User: The target is a ferredoxin from a Calditrichota bacterium: MDPASFYYYFKIVMKKFNVTLILPDEKQYTLQVPEDQHILDIALKAGIDLPYSCLQGWCLSCAAKIIRGTINQEDSLRYFEEDRKEGFALLCTGKPESDLVLRTHANEEMRNSRQKLKLPHPKGKWGH
The starting nanobody is: QVQLQESGGGLVQAGGSLRLSCAASGYTVSNLYMGWYRQAPGKEREFVAAISLSGNTIYADSVKGRFTISRDNAKNTVYLQMNSLKPEDTAVYYCAALKDSRTDKLYWGQGTQVTVSS

Predicted complex (target, then binder):
């Protein structure tokens, strides 16, 4: 048996989800994002201008508000369950678990949420 | 480092059932593609079943309707429920995991023997 066939079946079961990004100017983009890929990576490759810095899930620059759906944040260095309860996602490490609708540019909103909850809230704002 | 340990194999009569377990450590099963392969003596390792991050499943034609793959995230374990076993199901069963579909890095368990007697 060809060893490459071992990977074939895993890749067949891979699912893609429709991820809709709502930007501050109210433009909407819908991307097909594989379930094991980071949303920010796919969006940047598609030419969508989104904020980022650390790419490791701690600096909040890539923050988004979850409007609908669920997101896997297992790759994030500093993502707390409180963030999930408050409906935030970090796009640089986030992978879709369902079709998603996300409002981008939510770094200040997420930072304020962290502050109220007495969680780490890195200084700075997107675009500063 | 993903580590996989199979258990639950044994001797069973044709028509019987077994449930294989694959306990993972070093990573969460909810963030892995997980699967079962088997190898009979003198044959190449062949696909049995797989489950994706989102719970999508696929089965080899030879086991559809008889085998069920499932995942228990709380126990960090994947199962293969094998019903209506046939002598041709006799093999060493291996658990496998794929962390990132962009790579060709598979993680394998050591295998568990299933023997189906007539």
């Amino acid at each position: 048996m060809d060893p490459a066939s071992f990977y074939y079946y895993f890749k067949i079961v891979m699912k893609k989800f429709n991820v809709t990004l709502i930007l501050p100017d109210e433009k909407q983009y819908t991307l097909q994002v594989p379930e094991d890929q980071h949303i920010l990576d796919i969006a940047l490759k598609a030419g969508i201008d989104l904020p980022y810095s650390c790419l490791q899930g701690w600096c909040l620059s890539c923050a988004a508000k979850i409007i609908r759906g669920t997101i896997n944040q297992e790759d994030s260095l500093r993502y707390f369950e409180e963030d999930r309860k408050e409906g935030f996602a970090l796009l640089c490490t986030g992978k879709p678990e369902s079709d998603l609708v996300l409002r981008t540019h939510a770094n200040e909103e997420m930072r304020n949420s962290r502050q109220k909850l007495k969680l780490p809230h890195p200084k700075g704002k997107w675009g500063h | 480092q993903v580590q996989l340990q199979e258990s639950g194999g044994g001797l069973v009569q044709a028509g019987g059932s077994l449930r294989l377990s694959c306990a993972a450590s070093g990573y969460t099963v909810s963030n892995l593609y997980m699967g079962w392969y088997r190898q009979a003596p003198g044959k190449e390792r062949e696909f049995v079943a797989a489950i994706s991050l989102s719970g999508n499943t696929i089965y080899a034609d030879s086991v559809k309707g008889r085998f069920t793959i499932s995942r228990d995230n709380a126990k960090n374990t994947v199962y293969l429920q094998m019903n209506s076993l046939k002598p041709e199901d006799t093999a060493v069963y291996y658990c496998a995991a794929l962390k990132d579909s962009r790579t060709d890095k598979l993680y394998w368990g050591q295998g568990t023997q299933v023997t189906v007697s007539s």
Where do they meet?

Reply: The target offers a hydrophobic helix face (F6, Y7, Y9, F10, V13), a polar loop at E35 to Q37, and a patch around N72, E74, D75 and K95. Numbering is sequential along each chain, with no antibody scheme. Every structure and binding effect here is predicted, not measured.

User: What does Y33F do in the binder's CDR1?

Reply: Y33 touches target F10, V13, M14, E35 and D36, and hydrogen-bonds to E35. The replacement is computed to be strongly favorable and becomes the working design. F33 keeps all but the V13 contact and that bond, so the site probably suits a ring without a hydroxyl, which is costly to bury.

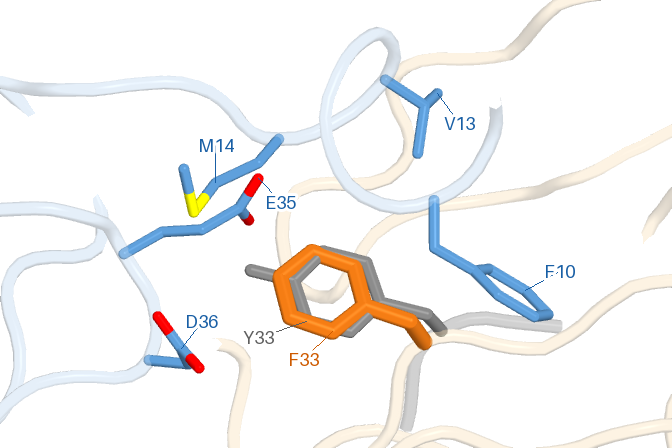
Y33F near target F10, V13, M14, E35 and D36, with the old side chain gray, the new orange and target residues blue. Here and below, any dashes link polar atoms that lie close in one sampled model; the discussion ignores those that don't recur across predictions.

User: What about L98R+S101F+D104Q in CDR3?

Reply: L98 touches target F10, S101 hydrogen-bonds to K11, D36 and Q37, and D104 contacts Y7. The trial is computed to be very unfavorable, with no reliable binding arrangement. A charge beside F10 or the lost serine hydroxyl could be responsible.

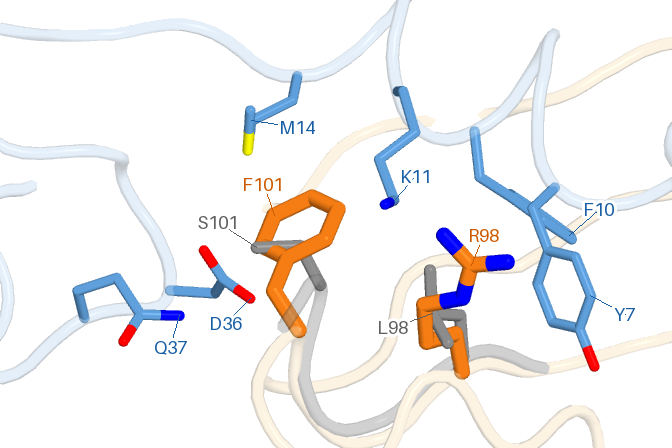
S101F and L98R, overlaid on the earlier pose, near target Y7, F10, K11, D36 and Q37.

User: And N31D in CDR1?

Reply: N31 hydrogen-bonds to target N72, D75 and K95. This is computed to be highly unfavorable. D31 loses those bonds and sits near E74 and D75, which likely repel it.

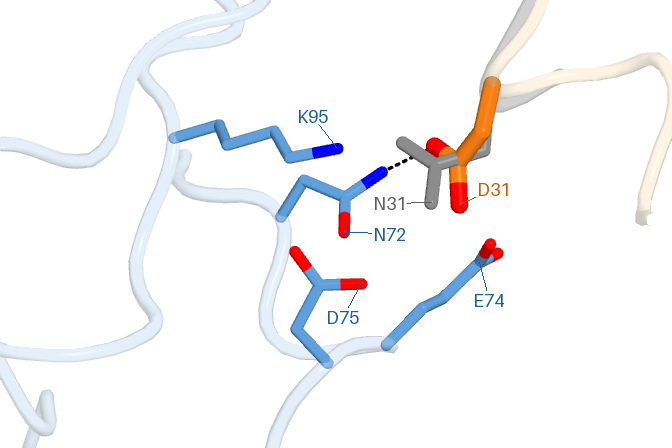
N31D beside target N72, E74, D75 and K95.

User: How does S52Y fare in CDR2?

Reply: S52 touches target V13 and hydrogen-bonds to E35. Tyrosine is computed to be strongly unfavorable, and the complex cannot be placed with confidence. There may be too little room for a ring.

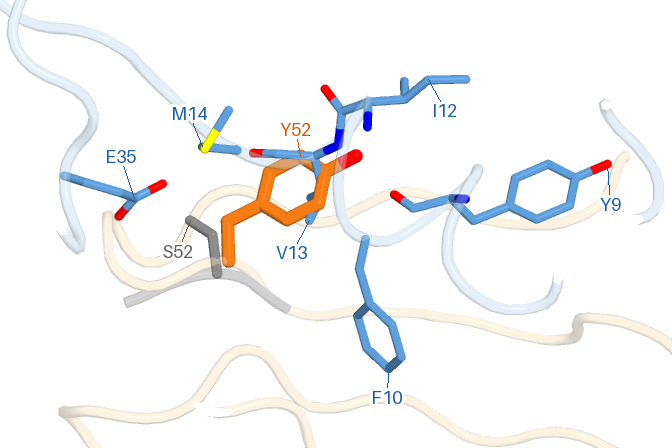
S52Y, overlaid on the earlier pose, near target F10, V13, M14 and E35.

User: What about its neighbor, with L53I?

Reply: L53 lies against target E35 and D36, its backbone bonded to E35. The swap is computed to be unfavorable. I53 touches both residues but loses the bond, while binder S52 loses its bond to E35 and N56 lets go of V13. Branching near the backbone may disturb the loop.

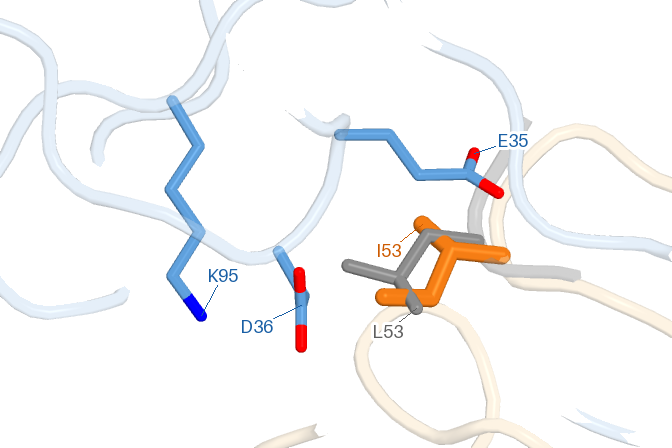
L53I beside target E35, D36 and K95.

User: What happens with D100A in CDR3?

Reply: D100 hydrogen-bonds to target Q37 but sits near the like-charged D36. Alanine is computed to be very unfavorable. It touches D36, but the Q37 bond goes, as does binder S101's bond to K11. Aspartate's hold on the loop may outweigh the repulsion.

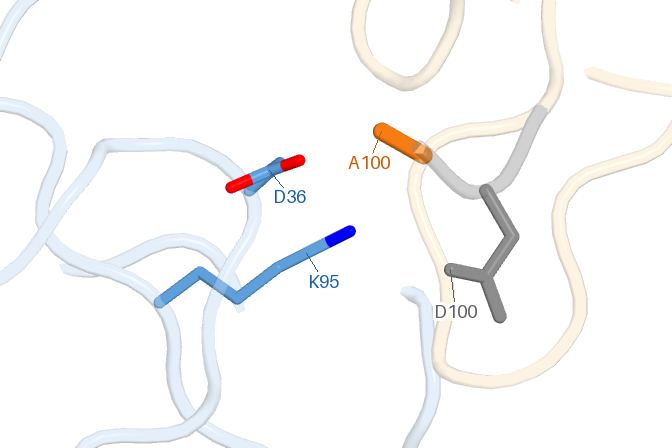
D100A near target D36 and K95, with the old binder laid onto the new pose.

User: And F33W+I58L+L106I?

Reply: F33 touches target F10, M14, E35 and D36. I58 in CDR2 meets I12 and V13, and L106 in CDR3 covers F6, Y7 and F10. Together they are computed to be strongly unfavorable. W33 adds V13 and a bond to D36, and L58 reaches Y9, but I106 and framework Y37 lose F10. Poorer coverage of F10 may matter, though no single replacement can be blamed.

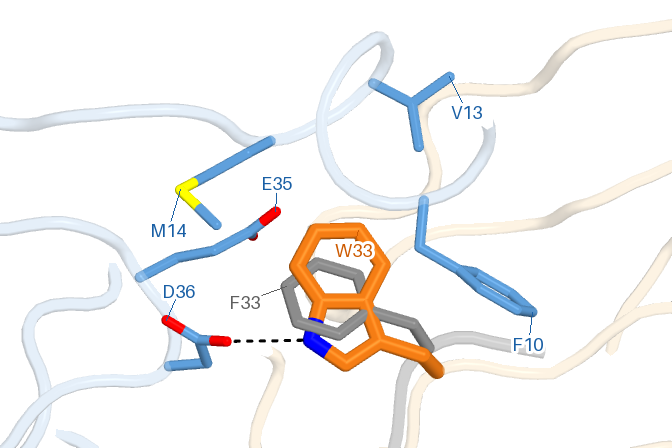
F33W among target F10, V13, M14, E35 and D36.

User: What does G35D+S101G+D104L do?

Reply: Binder G35 in CDR1 grazes target F10, S101 bonds to K11, D36 and Q37, and D104 contacts Y7. The computed effect is heavily unfavorable, with no dependable complex. Burying an acid near F10 or loosening CDR3 could explain it.

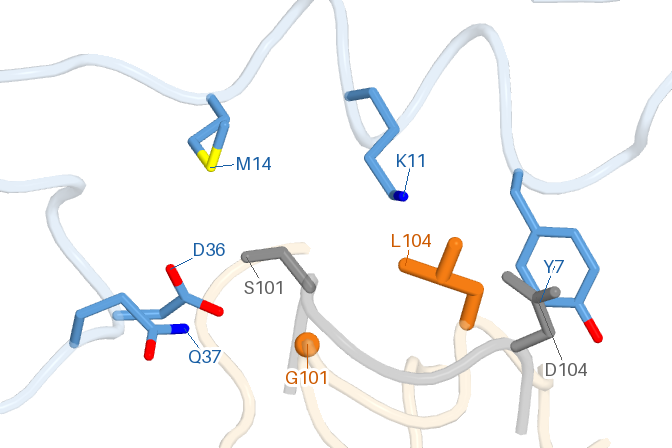
D104L and S101G, overlaid on the earlier pose, near target Y7, K11, D36 and Q37.

User: How about G35S+L53I+A96E?

Reply: G35 and CDR3's A96 border target F10, while L53 meets E35 and D36. This set is computed to be very unfavorable, and the binder's placement is uncertain. L53I is unfavorable alone, and glutamate beside F10 plausibly adds to the cost.

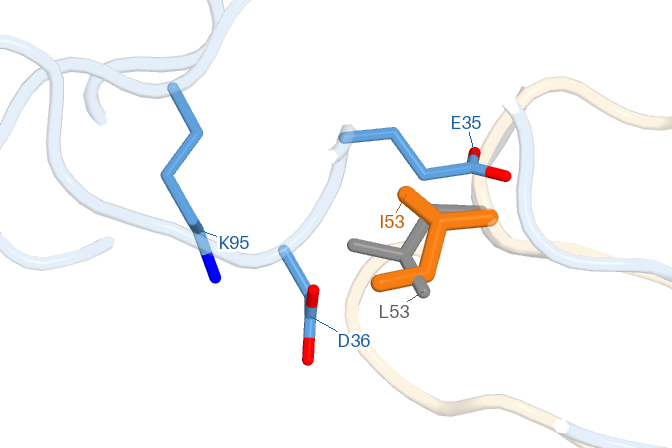
L53I, overlaid on the earlier pose, near target E35, D36 and K95.

User: What about S101Q alone?

Reply: S101's backbone bonds to target K11 and D36, and its hydroxyl to D36 and Q37. Glutamine is computed to be strongly unfavorable. It touches M14 and D36 but keeps only the backbone bond to D36, suggesting that serine's short reach suits this spot.

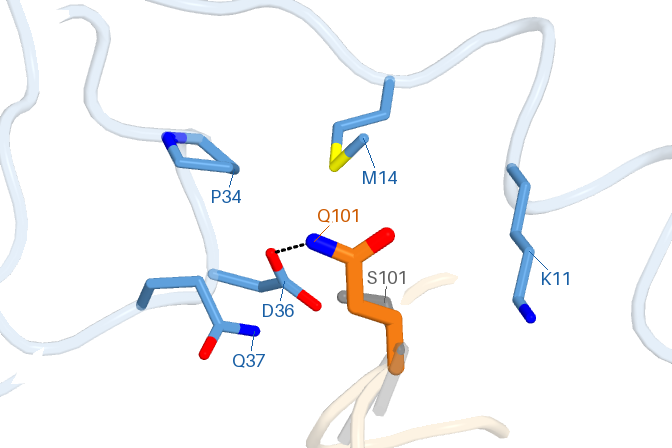
S101Q near target K11, M14, D36 and Q37.

User: And L53A?

Reply: This shortens the leucine lying against target E35 and D36. It is computed to be highly unfavorable, leaving no trustworthy pose. A methyl group may be too small to support the contact.

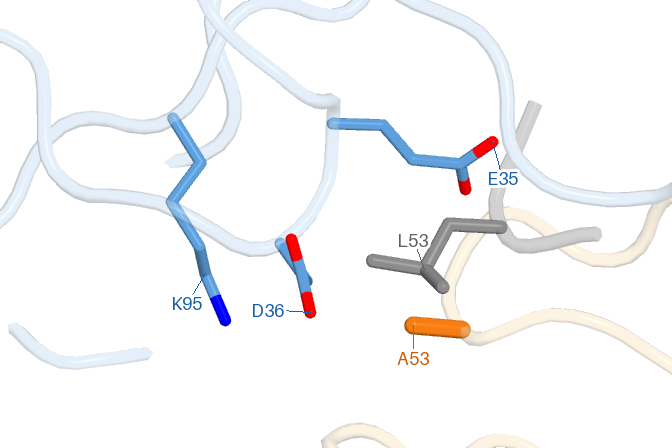
L53A beside target E35, D36 and K95.

User: What does L53Q do?

Reply: It replaces that same leucine against E35 and D36. Glutamine is computed to be favorable and joins the working design. Q53 touches only E35, without the backbone bond, and the pose shifts. Binder Y27 and T28 gain target E74, N31 loses D75 and K95, and F33 now meets F6, Y9, F10 and V13. A long polar side chain may suit the acidic loop, though the gain could come from the repositioning.

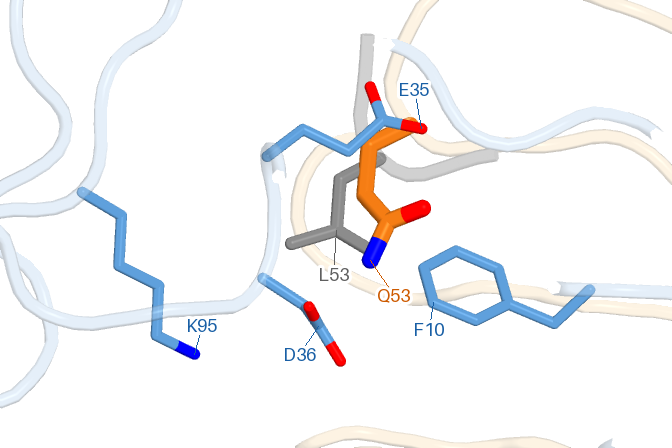
L53Q near target F10, E35, D36 and K95.

User: How does F33L+M34F+S101F fare?

Reply: F33 rests on the helix, binder M34 brushes target F6, and S101 now touches Y7 and F10 while bonding to D36. The trial is computed to be very unfavorable, with no convincing complex. Losing either the ring at 33 or the hydroxyl at 101 could contribute.

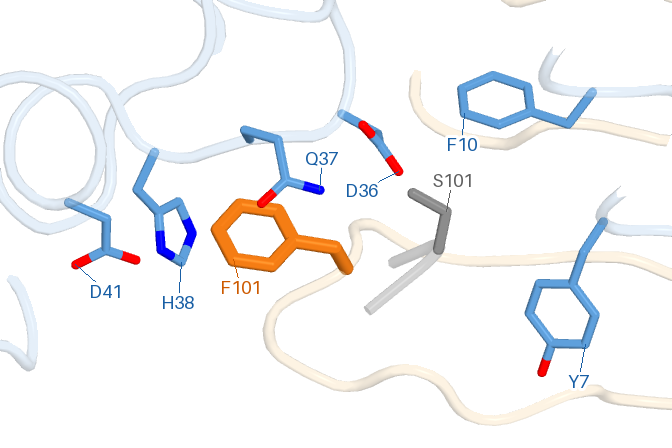
S101F, overlaid on the earlier pose, near target Y7, F10, D36 and Q37.

User: And N31H+L98F+R102S?

Reply: N31 bonds to target N72 and E74, and L98 touches F6, Y7 and F10. R102 in CDR3 bonds to Q37 and forms a salt bridge with D41, but lies near the like-charged K45. The combination is computed to be favorable and is carried forward. H31 keeps its bonds and adds E97, F98 meets the same aromatic residues, and S102 only skims Q37. Wider hydrogen bonding, fuller aromatic contact or relief from K45 may help, but their shares cannot be separated.

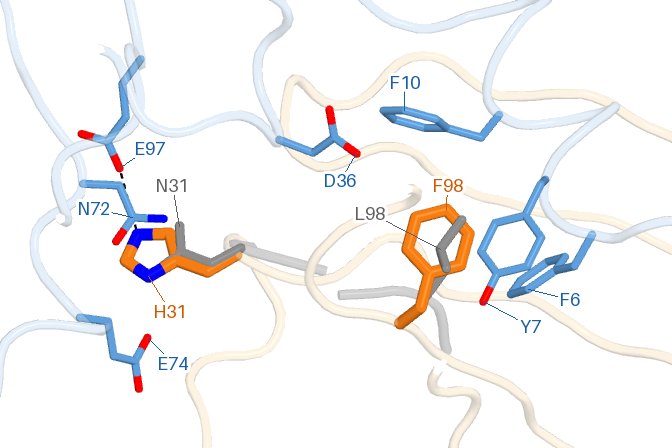
N31H and L98F near target F6, Y7, F10, N72, E74 and E97.

User: What about S101L+S102Y+K105Y in CDR3?

Reply: S101 bonds to target D36 and touches Y7 and F10, S102 skims Q37, and K105's backbone bonds to Y7. These are computed to be strongly unfavorable, with no reliable pose. Added bulk may crowd the loop, and the hydroxyl at 101 is again missing.

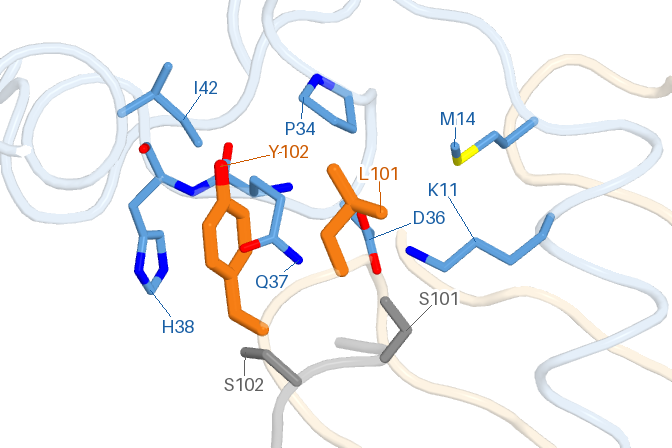
S101L and S102Y, overlaid on the earlier pose, near target K11, M14, D36 and Q37.

User: What happens with F33M?

Reply: F33 contacts target F6, Y9, F10 and V13. Methionine is computed to be very unfavorable. It touches only F10 and M14, and framework F47 loses F6. A flexible chain probably covers this face less well than a flat ring.

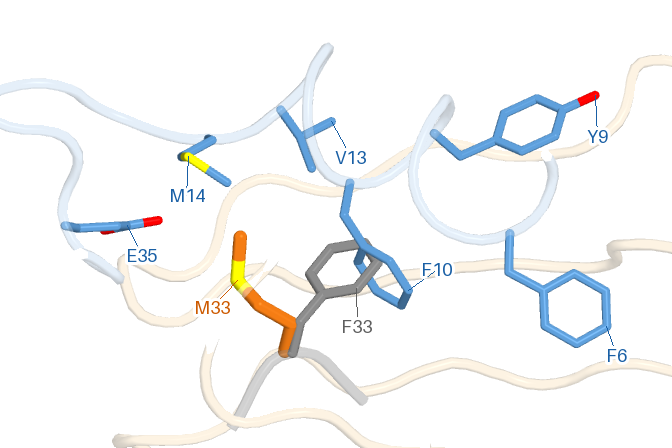
F33M among target F6, Y9, F10, V13 and M14.

User: And D100R?

Reply: D100 still bonds to target Q37 near the like-charged D36. Reversing the charge is computed to be strongly unfavorable. R100 forms a salt bridge with D36 and bonds to Y7 and K95, but loses the Q37 bond. Binder Y37's bond to F6, F47's contact with F6 and F98's with F10 also go, so the new pairing seems to compromise the grip on the helix.

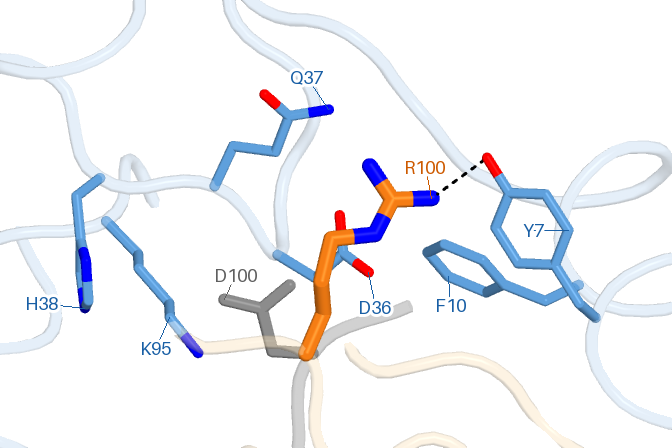
D100R near target Y7, F10, D36, Q37 and K95.

User: What does S54W do in CDR2?

Reply: S54 touches target K15 and bonds to E35 through both backbone and hydroxyl. Tryptophan is computed to be highly unfavorable, and no binding arrangement is credible. It removes the hydroxyl and probably crowds the loop.

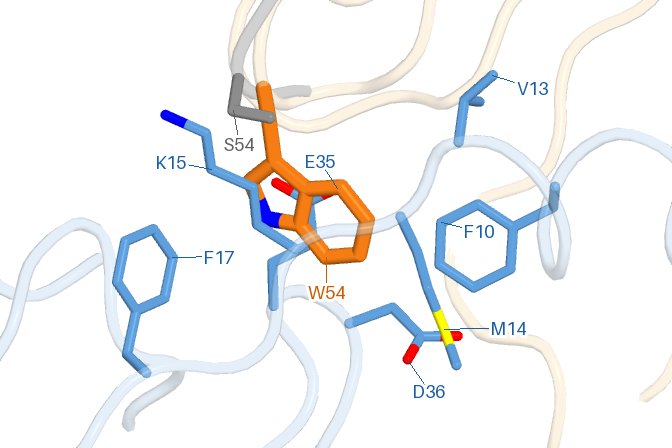
S54W, overlaid on the earlier pose, near target V13, M14, K15 and E35.

User: Which design comes out best overall?

Reply: The one with N31H+Y33F+L53Q+L98F+R102S, computed to be far more favorable than the start, with a confidently predicted interface: QVQLQESGGGLVQAGGSLRLSCAASGYTVSHLFMGWYRQAPGKEREFVAAISQSGNTIYADSVKGRFTISRDNAKNTVYLQMNSLKPEDTAVYYCAAFKDSSTDKLYWGQGTQVTVSS

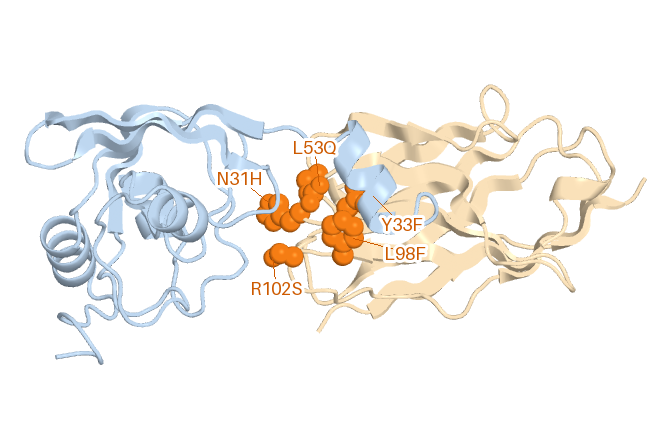
The final complex, with the target pale blue, the binder pale orange and side chains that differ from the start as orange spheres.

User: What does this target want from a binder?

Reply: The predictions favor hydrophobic cover for target F6, Y7, Y9, F10 and V13. Phenylalanine at binder position 33 beats tyrosine and methionine, and is supported by Y37, F47, I58, F98 and L106.

Around target E35 to Q37, they favor serines at binder positions 52, 54 and 101, glutamine at 53 and aspartate at 100. Toward target N72, E74 and E97, they favor a hydrogen-bond donor at 31, although H31, F98 and S102 are supported only as a group.

They disfavor an acid at 31, bulk in place of those serines, alanine or isoleucine at 53, and probably charges beside target F10. Even a new salt bridge can be predicted to do harm when contacts with the helix are lost along the way.